# Antibody Fv designs against an Enterobacteriaceae stress response protein

Target, a stress response protein from Enterobacteriaceae: MQKKMTVDFANTMHDGASVSLRGNLISHKGEDRYVFRDKSGEINVVIPAAVFDGREVQPDQMINISGSLDKKSAPAVVRVTHLQK

Starting Fv, with heavy (HC) and light (LC) chains each numbered sequentially: VH: DVQLQESGPSLVKPSQTLSLTCSVTGDSITRHINSWIRKFPGNRLEYMGYVFYPGSTKYNPSLKSRISITRDTSKNQYYLDLNSVTTEDTATYYCANNPLLYWGQGTLVTVSA VL: DIVLTQSPATLSVTPGNSVSLSCRASQSIERLLHWYQQKSHESPRLLIKFASKLLSGIPSRFSGSGSGTDFTLSINSVETEDFGMYFCQQDDNGRVTFGGGTKLEIK

In silico complex, binder last:
Amino acid sequence: MQKKMTVDFANTMHDGASVSLRGNLISHKGEDRYVFRDKSGEINVVIPAAVFDGREVQPDQMINISGSLDKKSAPAVVRVTHLQK
Amino acid sequence: DVQLQESGPSLVKPSQTLSLTCSVTGDSITRHINSWIRKFPGNRLEYMGYVFYPGSTKYNPSLKSRISITRDTSKNQYYLDLNSVTTEDTATYYCANNPLLYWGQGTLVTVSA
Amino acid sequence: DIVLTQSPATLSVTPGNSVSLSCRASQSIERLLHWYQQKSHESPRLLIKFASKLLSGIPSRFSGSGSGTDFTLSINSVETEDFGMYFCQQDDNGRVTFGGGTKLEIK
């Protein structure tokens, strides 16, 4: 089981790295793009509608997300495959 | 490029409702947390609350019975209503977003009989 | 609620000298602490996010440090444009609070 890491640490990892984060969604950039934040920093995330699975997430709700880091374009994004409240 | 501008009355009588508008240009208000903050005489800042997608709100508990923050996404505006004001509500009111990156210039509201 | 205590309340400095401003949180907020500057008749300006991350366009003479409960804003070689109010702010779980501020004034 992968332990939770900070956003700041995730930003230092290589392209394709598996990441597991806990924090809040603080911006909706349109479609499936969001800004995710924890107590260390912010990172862009892509969360498909299917991953939300009909759930609504408020900015003050802590969520766990996991997926893969994509650094092929700037800025880097986490492509989220799992979301748990 | 993102700009916020507060508008509304500068003088409100006690017991009335203080109503302010924040007009936003350069980005859609649906993308970010949209906040109201006030600064009292003496430089104390107080976060009042926010509205965010899809219209969810969170208010400072000290204000929760008196405050309402709403929005009109078609006008790219959001609003503050503060009910039953007293002279202690005299302050400079700011709107801000993303969540506190871009700020309006502030508007002084005086509550006086 | 998380209380942020800033000290000193007023700091007098001659331009060219360096200063440090303190912000102490009543409980750990890790690095979730932000610093603002507010000059007279202006809106607050965000200087530093997450204790130490300097925003684009902010002069490099500004820096931040700390985590947990004790945080410092440092200004190396203060310039005349730096005088004004400085506030720390935290937003853990959407419960935003500000410190009481430090006034930086010319000595």

All structures here were modeled, and every effect on binding is a prediction drawn from them, not a measurement.

## HC I33V

HC I33V was predicted to destabilize the complex severely. In CDR-H1, the isoleucine had rested against target I26 and P59, a natural hydrophobic match. Valine is only one carbon shorter, yet the Fv could no longer be placed reliably, suggesting that this patch needed isoleucine's full reach. The starting design remained the incumbent.

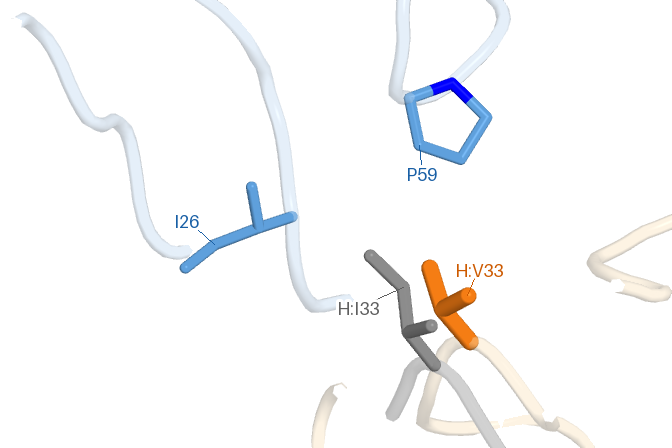
HC I33V beside target I26 and P59, with the old side chain gray, the new one orange and target residues blue. Here and below, any dashes link polar atoms that lie close in one sampled model; a bond that most other predictions lack is treated as absent in the text.

## HC R31K

Predicted binding was essentially unchanged by HC R31K. This CDR-H1 position lost its packing against target H28 but kept a backbone-to-backbone hydrogen bond with it, which needs no particular side chain. Arginine stayed.

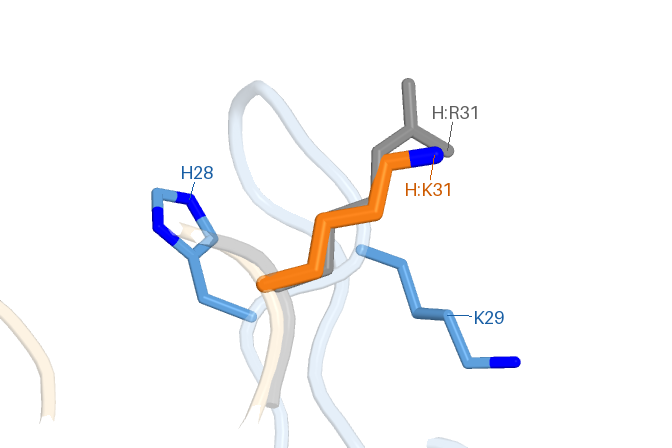
HC R31K with target H28 and K29.

## LC L32A

LC L32A was predicted to boost binding, and became the incumbent. The CDR-L1 leucine had touched target R37 and K39 and made a backbone hydrogen bond with K39. Alanine preserved the K39 interactions but gave up R37, and LC D91 lost a backbone hydrogen bond to that arginine too. Those losses do not explain a gain; perhaps the smaller side chain let the loop settle more comfortably against target K39.

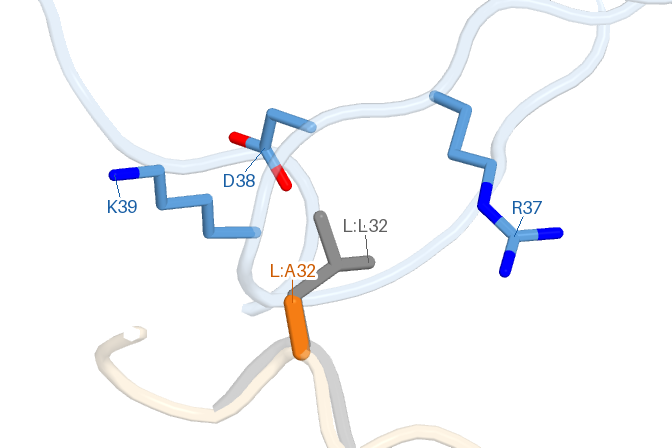
LC L32A with target R37, D38 and K39.

## LC A32V

LC A32V brought a predicted loss. Valine still touched target K39, and LC D92 began to pack there, but LC positions 31 and 32 both lost their backbone hydrogen bonds with K39. Branching so near the main chain probably held the backbones apart. Alanine was retained.

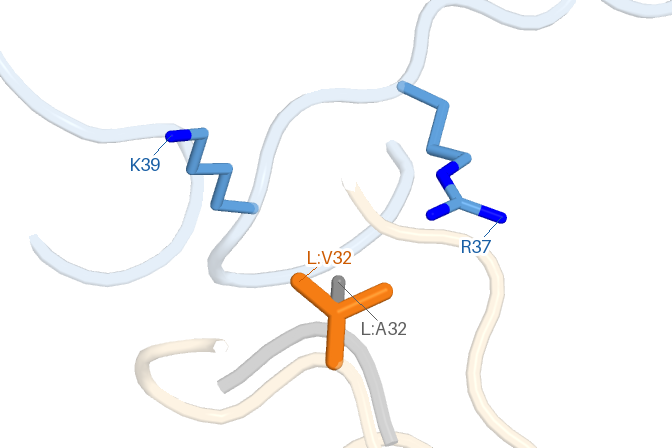
LC A32V with target R37 and K39.

## HC R31K with LC A32 in place

On the new incumbent, HC R31K again made no appreciable difference to predicted binding. Here arginine hydrogen-bonded to the backbone of target K29, whereas lysine simply lay against that residue. The main-chain bond to target H28 persisted, and the mutation was not kept.

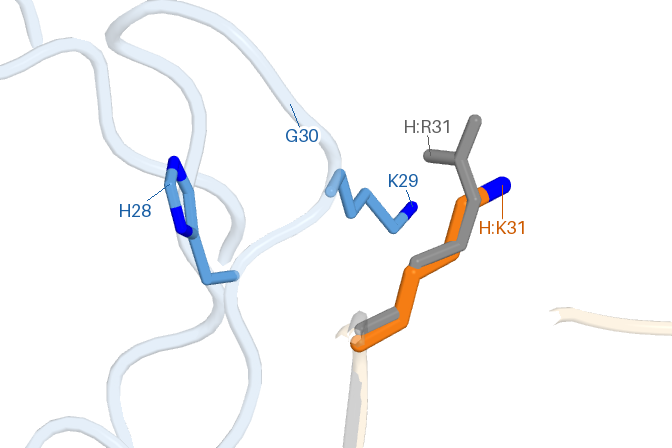
HC R31K with target H28, K29 and G30.

## LC A32F

LC A32F was predicted to diminish binding drastically. Alanine had fitted against target K39, backbone bonded to backbone; phenylalanine yielded no trustworthy model of the complex. Together with leucine and valine, this suggested a site with little room beyond a methyl group, and alanine stayed.

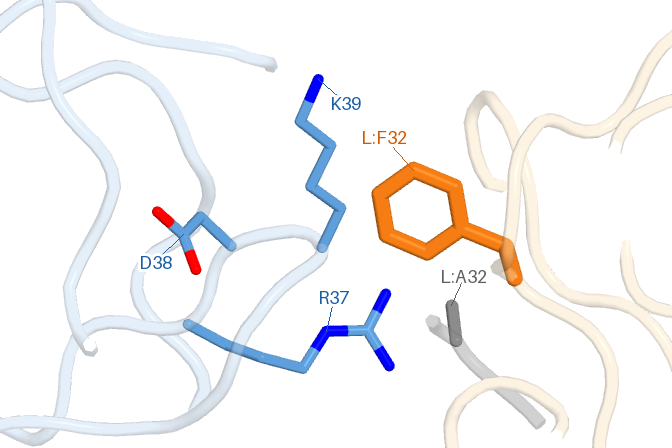
LC A32F with target R37, D38 and K39.

## HC P54T

HC P54T was predicted to stabilize the complex, making it the incumbent. The CDR-H2 proline had only grazed target E56, whereas threonine nestled against target Q58 and hydrogen-bonded to it.

The neighbors shifted as well. HC Y53 gained a hydrogen bond to the target L25 backbone and contact with target I26. HC F52 left target I26 and S27 and reached D60, while HC Y50 let go of target P59. The benefit plausibly came from both a polar partner for the glutamine's amide and a loop freed from proline's constraint.

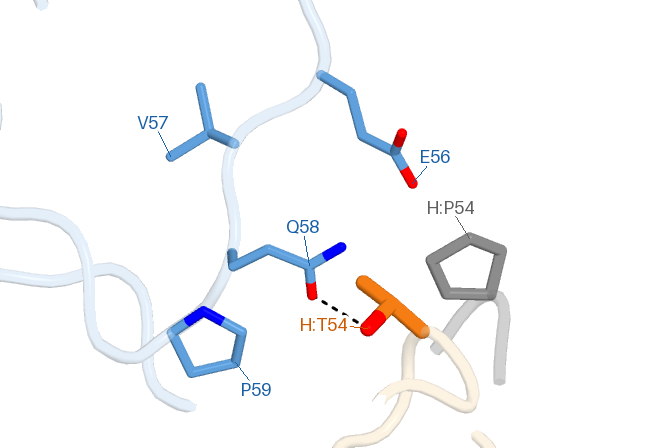
HC P54T with target E56, V57, Q58 and P59.

## LC R31K

LC R31K was predicted to be neutral. In CDR-L1, lysine traded arginine's contact with target S40 for a salt bridge to target D8, keeping the backbone bond to target K39. Either basic residue seemed to suit the site, and arginine remained.

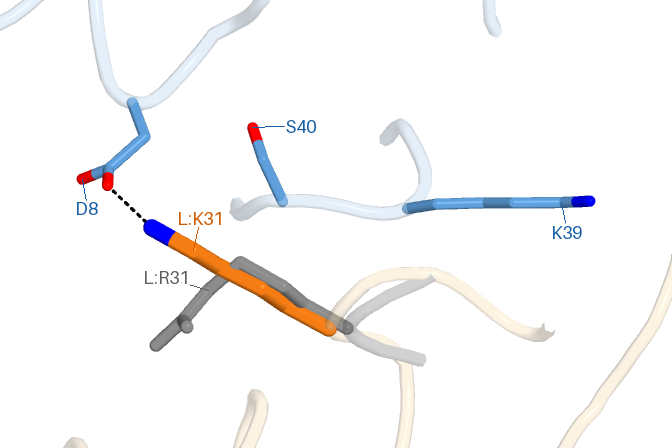
LC R31K with target D8, K39 and S40.

## LC D91E

With LC D91E, predicted binding held steady. The CDR-L3 aspartate had formed a salt bridge with target R37, but the longer glutamate hardly reached it, and LC H34 also lost its hydrogen bond to R37. Meanwhile, LC N93 gained a hydrogen bond to target N24 and contact with target M62. These changes may have canceled out, or the bridge may have been worth little. The incumbent stood.

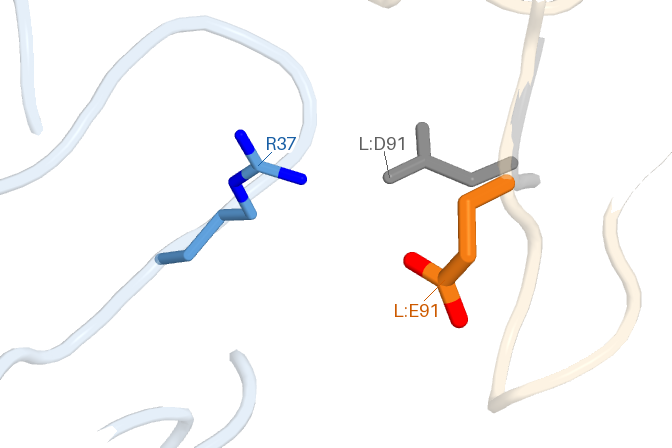
LC D91E with target R37.

## LC I29P

LC I29P produced neither a predicted gain nor a loss. Both residues merely brushed target K39, so this CDR-L1 side chain had little interface to alter. Isoleucine was kept.

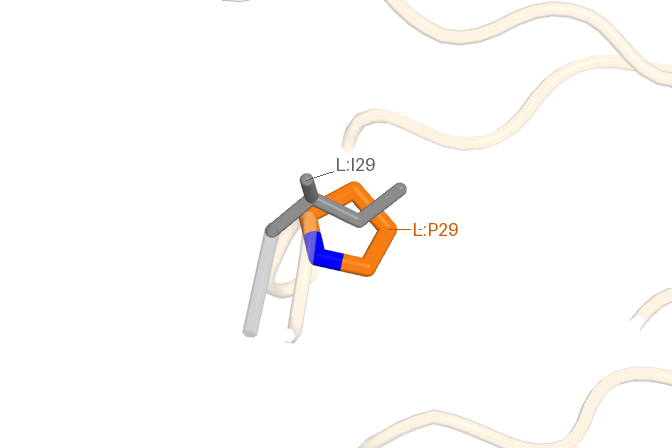
LC I29P, with no target residue near enough to be drawn.

## HC R31H

The HC R31H design was predicted to bind about as well as the incumbent, and did not replace it. Histidine gave up the hydrogen bond to the target K29 backbone but lay against both H28 and K29, with the main-chain bond to H28 intact.

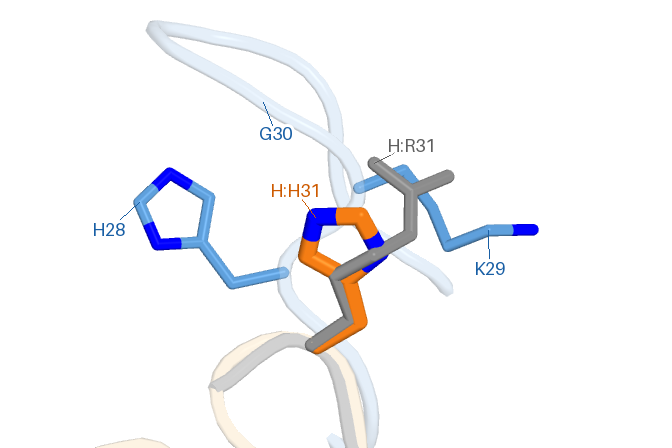
HC R31H with target H28, K29 and G30.

## HC F52M

HC F52M was predicted to bind far worse, and was discarded. The CDR-H2 phenylalanine had covered target P59 and D60; methionine lay against Q58 and P59 instead. Although HC Y50 regained target P59, HC Y53 lost it, along with its hydrogen bond to the target L25 backbone. The bond from HC T54 to target Q58 also vanished. By moving toward Q58, methionine may have dislodged its neighbors.

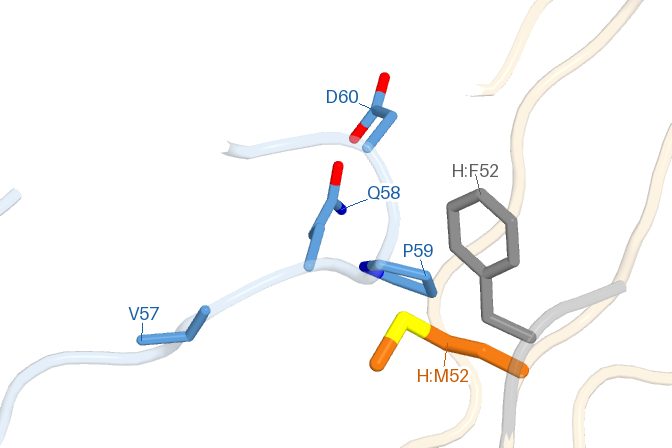
HC F52M with target V57, Q58, P59 and D60.

## HC R31T

HC R31T left predicted binding much as it was. Threonine lacked arginine's hydrogen bond to the target K29 backbone but still touched K29 and bonded to target H28 through the main chain. Neither length nor positive charge appeared necessary here, though arginine was carried forward.

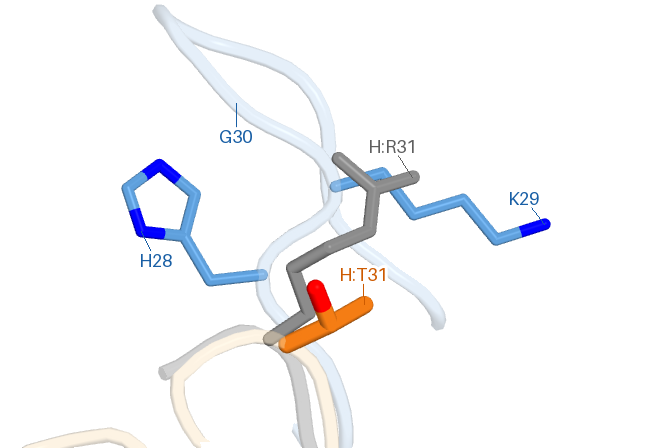
HC R31T with target H28, K29 and G30.

## HC F52S

HC F52S gave a predicted gain and became the incumbent. Serine kept contact with target P59 but not D60 and, unlike methionine, left the HC Y53 and T54 hydrogen bonds intact. Farther away, HC R31 settled against target H28 and LC N93 engaged target N24 and M62, while LC H34 and D91 lost their bonds to target R37.

Since methionine fared much worse than phenylalanine, simply removing the ring could not account for this. More likely, serine allowed the Fv to reseat without disturbing the neighboring CDR-H2 contacts.

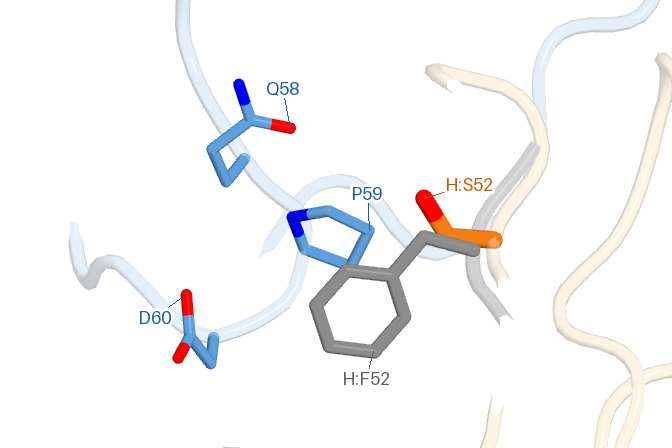
HC F52S with target Q58, P59 and D60.

## HC S56D

HC S56D had little predicted effect. In CDR-H2, aspartate still touched target Q58 but lost serine's hydrogen bond to it and put a negative charge near target D60. Both changes looked unfavorable, so the contacts did not explain the tolerance. Serine stayed.

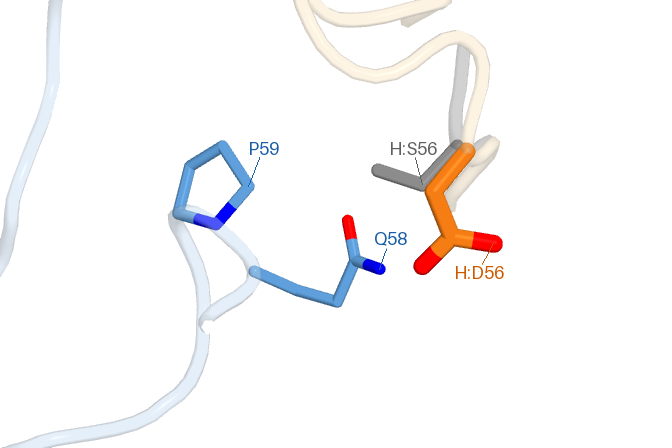
HC S56D with target Q58 and P59.

## The best design

The best design combined HC F52S/P54T with LC L32A. It was predicted to bind far better than the starting Fv, with a confidently modeled interface.

Final sequence: VH: DVQLQESGPSLVKPSQTLSLTCSVTGDSITRHINSWIRKFPGNRLEYMGYVSYTGSTKYNPSLKSRISITRDTSKNQYYLDLNSVTTEDTATYYCANNPLLYWGQGTLVTVSA VL: DIVLTQSPATLSVTPGNSVSLSCRASQSIERALHWYQQKSHESPRLLIKFASKLLSGIPSRFSGSGSGTDFTLSINSVETEDFGMYFCQQDDNGRVTFGGGTKLEIK

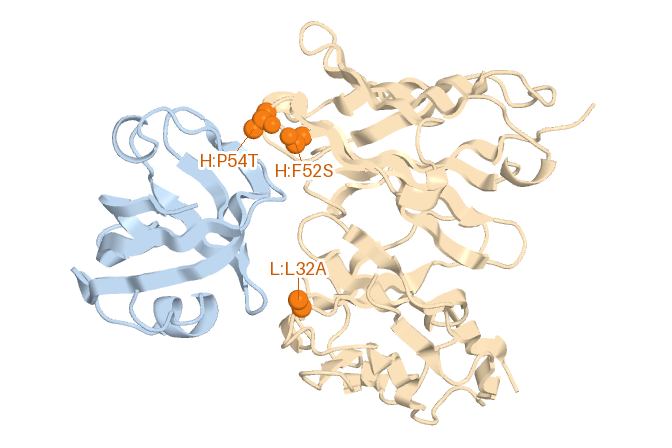
The final complex, with the target pale blue, the Fv pale orange and side chains that differ from the start as orange spheres.

## What this target wants from a binder

On the heavy chain, the predictions favor isoleucine at position 33 against target I26 and P59, a small serine at 52, and a hydrogen-bonding threonine at 54 facing target Q58. HC Y53, never mutated, spanned target L25 through H28 and reached P59. HC position 31 appeared to work mainly through its backbone and accepted varied polar side chains.

On the light chain, they favor alanine at 32, with the CDR-L1 backbone bonded to target K39, and a basic residue at 31 near target D8. The final model also placed LC F50 across target R37 and K39 through E42, and paired LC K49, LC K53 and HC K58 with target E42, D8 and D60, respectively, although those positions went untested. A salt bridge to target R37 seemed dispensable.

The predictions argue against shortening HC I33 to valine, placing methionine at HC 52, or putting branched or bulky side chains at LC 32.